# A nanobody against a cyanobacterial DjlA N-terminal domain protein

The target was a co-chaperone DjlA N-terminal domain-containing protein from Cyanophyceae, and the binder was a 112-residue nanobody. Every structure and every verdict on binding here was computed, and none was measured. Residues are numbered sequentially along each chain, not by an antibody scheme.

Target sequence: MSSGKSLQTTKYAEYKYNITAPVDFDVAVKYGGALMAIAGADGDLAEKEFQWYVDEQQLLIVDSQEYIETLRKFDWKNANIEELLSGISYDFPMNFRRVMLYQAIKMSRADGTYQEKEKAAVALVLNH

Starting nanobody: EVQLVESGGGLVQAGGSLRLSCVASGIISDDTELAWYRQPPGNERDWVATIINDGTFYADSVKGRFTVSRDNAKNTLYLQMNSLEPEDTATYYCWDRDRYIWGQGTLVTVSS

Co-folded model of the target and the binder:
């Protein structure tokens, strides 16, 4: 049963990512989960990498606390990235894969593992 | 390696104004995403304002009263705070999101 929740988005979200409508909560969880699985593909997702994403969501989403706590509990290590990506709504930004790649790269820079994770993130995003 | 140093905090009466500065030791440019956060006493750090390129964005609680700006030639981020209220009392931090670097903070106290 779907949560039926929507996440209201900010002017920052419109400016940065061209997001102009609320995002379904369950779809957003699939997006964030896939991103964590991509960023953690080498088996390690550092706290600073996750914190980068948290800071981003606090700017993108009005009242982001429940979404962030849901993602903190998400089992990204065992996630099926292909299944998660297939469940993302077409109402998400037109180029959500480019946004996801951008965010994965920024997350890896926050931890200092930029070059290796950048290559892995590009491969994962492009092959899906 | 890049450092951010805030200044301009102090004691001000309600209704007053302050201008905060944040000087970066490295180059900032229009596409550097910079922000102000504040931490009220005993509370968590809250977002205040963000600037990237020509875009400026504000928390609802400060919209219309605070203005974020920058001078790239001086590697400096500014926060103009008008119509200050006691609830604005906090340590104010600047944040370089691209480099993941926080400043040390500057205390603003607004007395009633």

The starting design sat against a largely helical surface. From CDR1, the binder's E33 hydrogen-bonded to target Y12 and formed a salt bridge with target K16. From CDR2, I52 and F57 gathered around target Y15, while framework W47 rested against target L59. In CDR3, R97 and D98 paired with the target's E56 and K106 respectively, and Y100 lay against its K48, W52 and A110. Each change below was made to the nanobody and judged against the current lead, initially this design.

1. D98S replaced the CDR3 aspartate that formed a salt bridge with target K106. The change was predicted to be severely damaging and was dropped. The complex could not be modelled reliably, but serine is short and neutral, so loss of the charge pair was a likely cause.

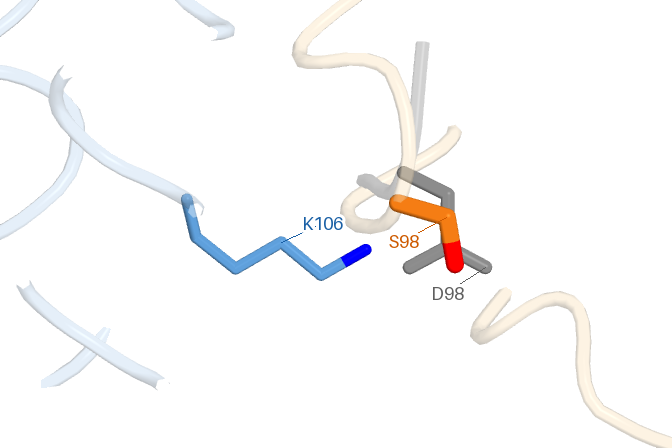
D98S beside target K106, with the old side chain in gray, the new one in orange and the target in blue. Throughout, dashed lines are the polar contacts of just the one model drawn; a bond that most other predictions lack is treated as absent in the text.

2. F57I changed the CDR2 ring that lay against target K11, Y12 and Y15. This design scored far below the current lead in the prediction and yielded no dependable pose. Isoleucine is also hydrophobic, but its branched shape probably could not replace a flat face against the tyrosines.

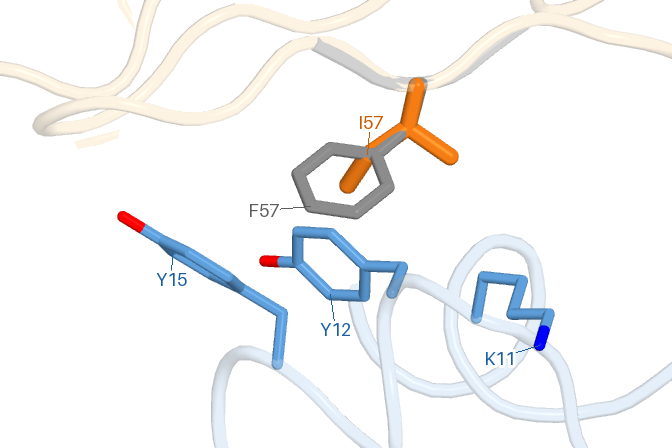
F57I laid onto the earlier pose, with target K11, Y12 and Y15.

3. R97S/Y100F altered the arginine that touched target W52 and paired with E56, along with the tyrosine that met target K48, W52 and A110. Predicted affinity fell sharply, and neither change was kept. The placement of the binder became uncertain. Losing the salt bridge was a plausible cause, although the effects of the two changes could not be separated.

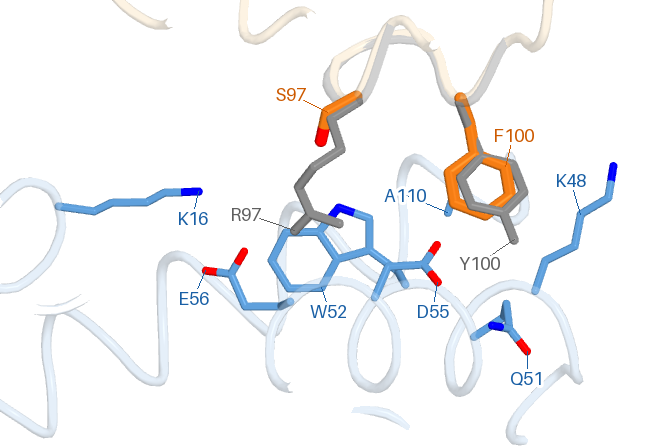
R97S/Y100F laid onto the earlier pose, with target residues including K48, W52, E56 and A110.

4. D98N swapped the partner of target K106 for its neutral amide. The design was expected to be a weaker binder, so the starting design remained the current lead. Again no reliable pose emerged. Asparagine has nearly the shape of aspartate, which suggested that the charge itself mattered in this arrangement.

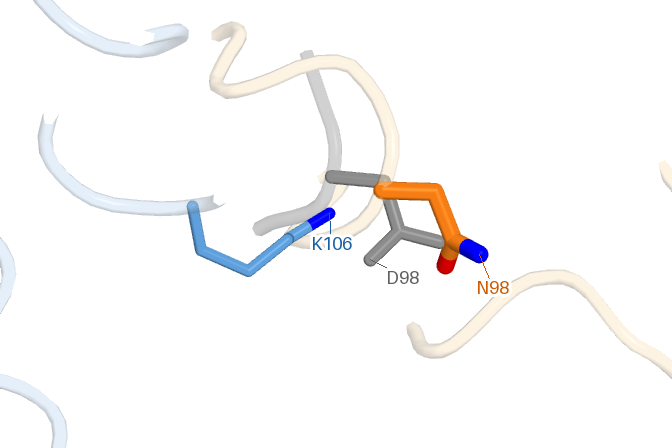
D98N beside target K106.

5. Y100N, made alone, exchanged the CDR3 ring lying against target K48, W52 and A110 for a small polar side chain. It was predicted to be advantageous, and this design became the current lead. N100 touched only target W52, and the nanobody shifted. Its framework Y37 now met target D55 and hydrogen-bonded to that residue's backbone, while its R45 formed a salt bridge with the same aspartate. The binder's E33 moved away from the like-charged target E56, though its G55 lost a backbone hydrogen bond to target Y15 and its R97 left target W52. Removing the bulky ring may have let the framework settle against the helix.

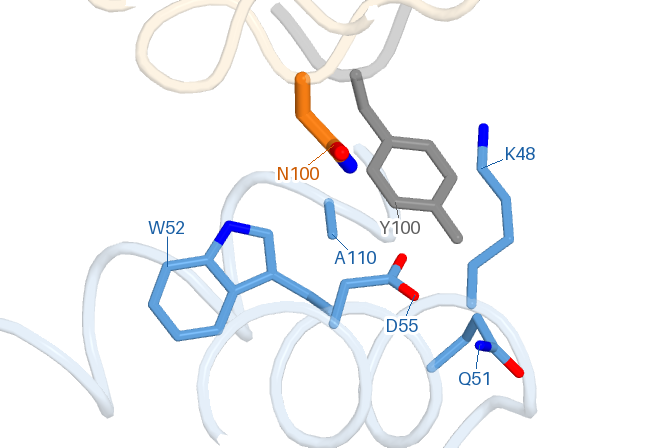
Y100N with target K48, Q51, W52, D55 and A110.

6. F57W enlarged the ring that still contacted target K11, Y12 and Y15. Predicted affinity dropped steeply, and phenylalanine stayed. With no trustworthy pose, the reason could only be inferred: since isoleucine had also fared badly, the site seemed to select for shape as well as hydrophobicity.

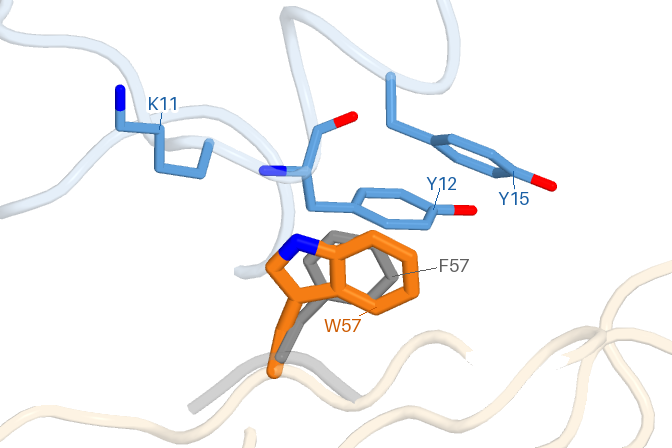
F57W with target K11, Y12 and Y15.

7. F57E/R97E put acids in place of that same ring and of the arginine, which now hydrogen-bonded to target Y17 and Y102 as well as pairing with E56. The design was expected to be a far weaker binder and was set aside. No convincing complex was found. Either change could have been responsible, as one removed aromatic packing and the other could have set a negative charge against target E56.

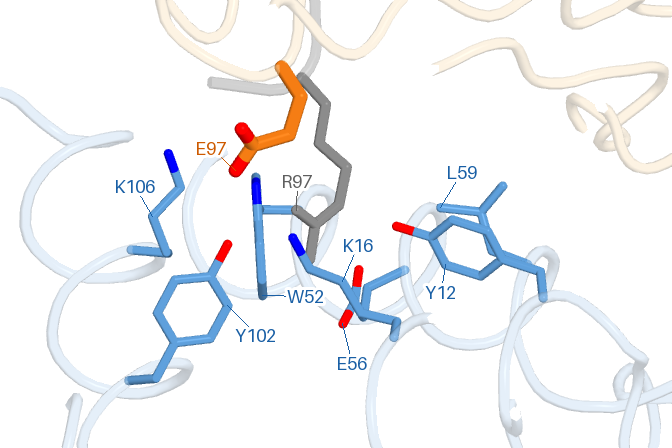
R97E laid onto the earlier pose, with target residues including K16, E56 and Y102.

8. F57Y/D98M added a hydroxyl to the ring beside target K11, Y12 and Y15 and replaced the aspartate, which by now made a backbone hydrogen bond with target K106. The pair was predicted to be heavily damaging and was discarded. The model gave no firm placement, so neither the hydroxyl nor the lost acid could be singled out.

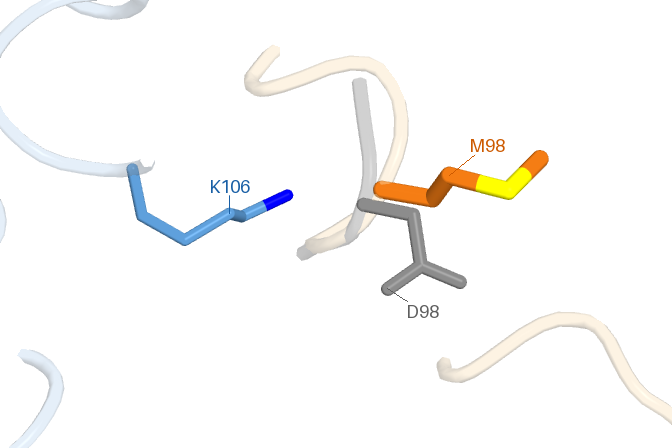
D98M laid onto the earlier pose, with target K106.

9. E33N changed the CDR1 glutamate that hydrogen-bonded to target Y12 and paired with K16. In the prediction it scored well below the current lead, with no dependable pose. Asparagine can form hydrogen bonds, but it is shorter and uncharged, and it probably left the target's lysine without a partner.

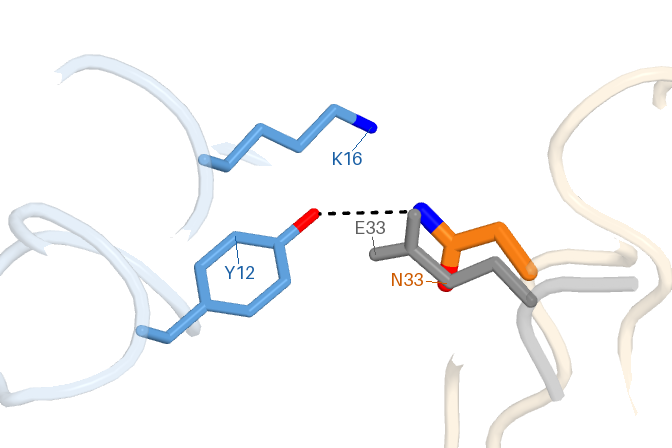
E33N with target Y12 and K16.

10. N53D/R97K changed a CDR2 asparagine that hydrogen-bonded to target Y15, together with the arginine that reached target Y17, E56 and Y102. Predicted affinity rose, and both changes were carried into the new current lead. D53 kept the bond to Y15. K97 retained the salt bridge with E56 and the bond to Y102, gave up Y17, and lay along target E56 and L59, still near the like-charged K16. The slimmer lysine may have fitted better, or the aspartate may have accepted its hydrogen bond more strongly, but neither was tested alone.

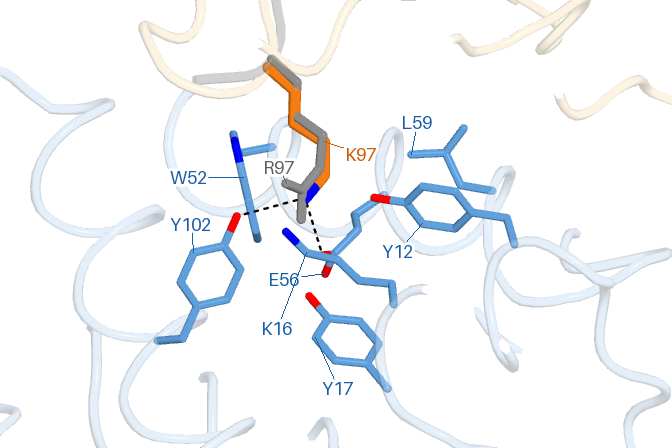
R97K with target residues including K16, Y17, E56, L59 and Y102.

11. K97L put a hydrophobic side chain where lysine had paired with target E56, bonded to Y102 and touched L59. A much weaker binder was expected, and lysine was retained. No pose could be trusted. Leucine would have relieved any repulsion from target K16, but losing the polar contacts apparently cost more.

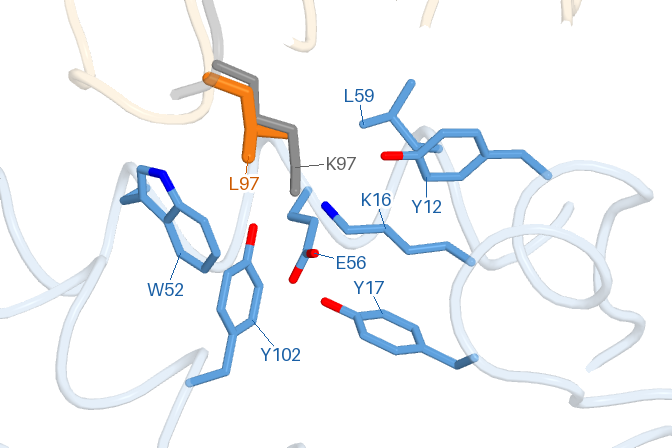
K97L with target residues including K16, E56, L59 and Y102.

12. K97F offered an aromatic ring in place of the same lysine beside target E56, L59 and Y102. This was predicted to be very damaging, and the current lead stood. The complex was left unresolved. Despite the aromatic residues nearby, a ring presumably could not make up for the missing positive charge.

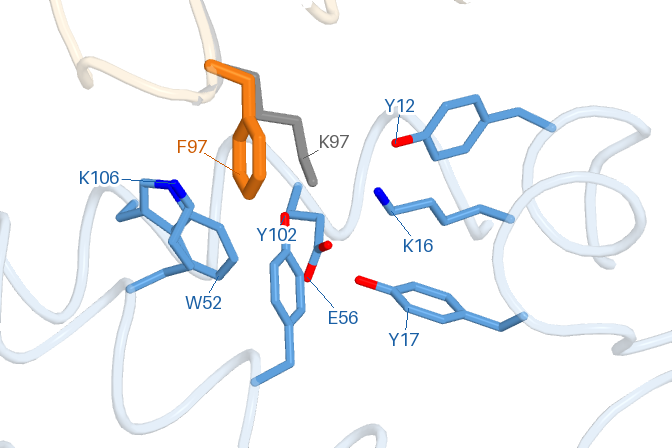
K97F laid onto the earlier pose, with target residues including Y17, W52, E56 and Y102.

13. E33M replaced the partner of target Y12 and K16 with a nonpolar chain of similar length. The computed ranking put it far below the current lead, and its placement was unreliable. Taken with E33N, this suggested that neither reach nor polarity was enough without the negative charge.

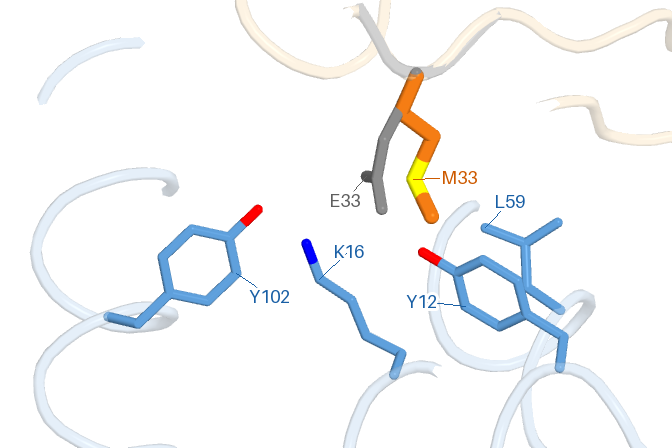
E33M laid onto the earlier pose, with target Y12, K16, L59 and Y102.

14. D53W/R99K changed the aspartate bonded to target Y15 and a CDR3 arginine that only grazed target K106. Predicted affinity fell a long way, so both were abandoned. No credible pose was obtained. A large ring in place of a small hydrogen-bonding group was the more obvious suspect, but a contribution from R99K could not be excluded.

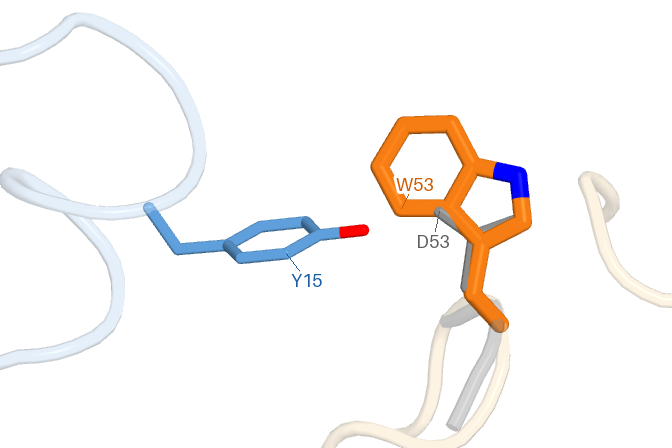
D53W laid onto the earlier pose, with target Y15.

15. E33D shortened the acid that engaged target Y12 and K16 by one carbon. The change was predicted to be tolerated, with no clear gain, so the current lead kept glutamate. D33 preserved both the hydrogen bond and the salt bridge and also rested against Y12. Elsewhere, the binder's K97 gained contact with target W52, and its D98 bonded to target Y102. Charge evidently mattered more than exact length at position 33.

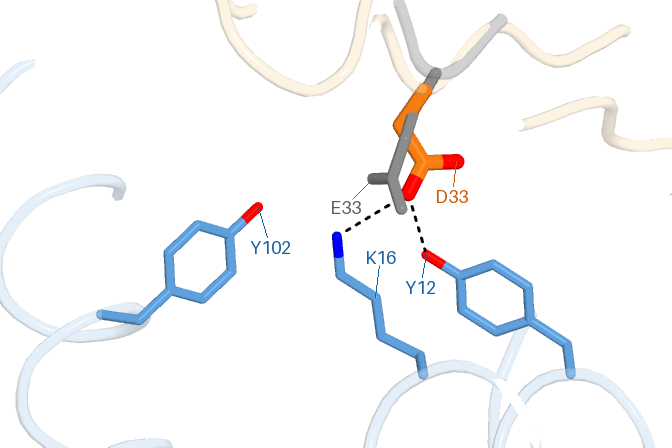
E33D with target Y12, K16 and Y102.

16. T50I replaced a CDR2 threonine that touched target Y12. The design was expected to be a stronger binder and took over as the current lead. I50 contacted both Y12 and L59 of the target. Contacts around target Q58 also rearranged: the binder's D46 moved against it, Y37 left it, and W47 now hydrogen-bonded to its backbone. The larger nonpolar side chain probably filled the space between Y12 and L59 better.

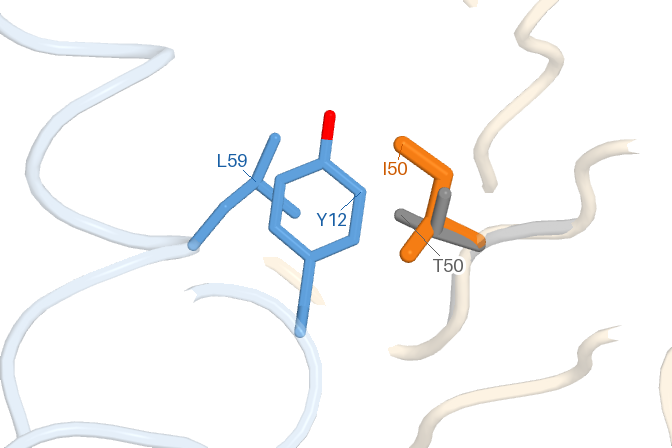
T50I with target Y12 and L59.

17. K97V shortened the lysine that engaged target E56, L59 and Y102 and made a backbone hydrogen bond with K106. Modelled affinity fell markedly, and the change was rejected. V97 made only a backbone hydrogen bond with target W52. The binder's D98 gained a salt bridge with target K106 and a bond to Y102, and its E44 was no longer close to the like-charged target E69. These gains apparently did not offset the loss of the lysine's contacts.

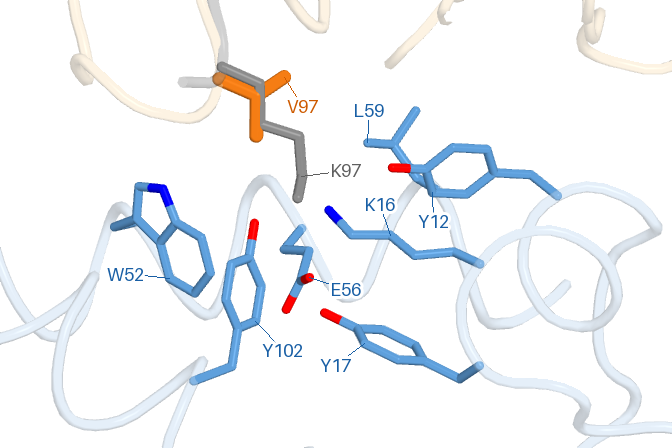
K97V with target residues including W52, E56, L59 and Y102.

18. K97E reversed the charge of the residue that paired with target E56 and lay near K16. It was predicted to be strongly damaging and was not adopted. No reliable pose resulted. An acid might in principle have paired with K16, but the outcome suggested that E56 was the neighbor that governed this position.

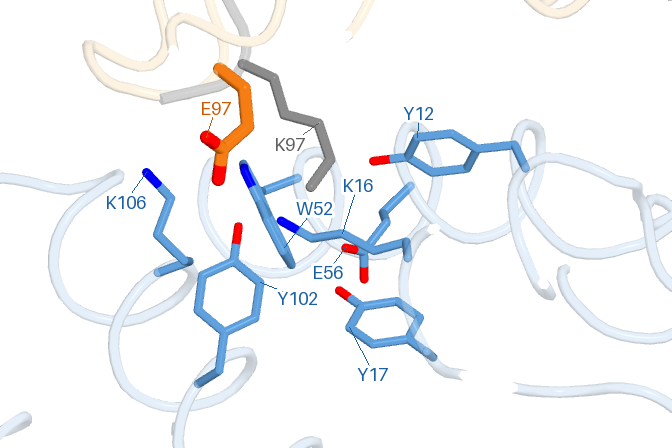
K97E laid onto the earlier pose, with target residues including K16, E56, Y102 and K106.

The best design overall was design 16, which carried T50I/N53D/R97K/Y100N. It was expected to be a far stronger binder than the starting design, and its interface was modelled with confidence.

Final nanobody: EVQLVESGGGLVQAGGSLRLSCVASGIISDDTELAWYRQPPGNERDWVAIIIDDGTFYADSVKGRFTVSRDNAKNTLYLQMNSLEPEDTATYYCWDKDRNIWGQGTLVTVSS

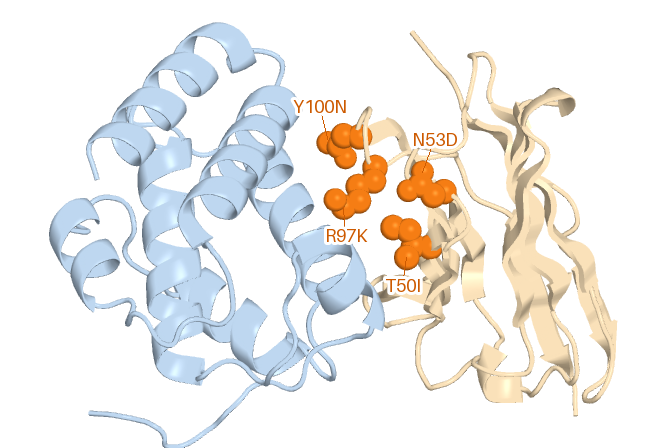
The final complex, with the target in pale blue, the binder in pale orange and the side chains that differ from the start as orange spheres.

The predictions favored a binder that matched the target's charges: an acid at position 33, either glutamate or aspartate, for target K16 and Y12, and a long basic side chain at 97 for target E56 and Y102. Aspartate was also preferred at 98, near target K106, although it was tested alone only in the starting pose. Around the target's tyrosines, they favored phenylalanine at 57, isoleucine at 50 to reach both Y12 and L59, and a small hydrogen-bonding residue at 53 for Y15. Asparagine was preferred to tyrosine at 100, and it came with a pose in which the framework's Y37, R45 and W47 engaged target D55, Q58 and L59. The changes to avoid, by these predictions, were neutral residues at 33 or 98, hydrophobic or acidic ones at 97, and branched or larger substitutes for the ring at 57.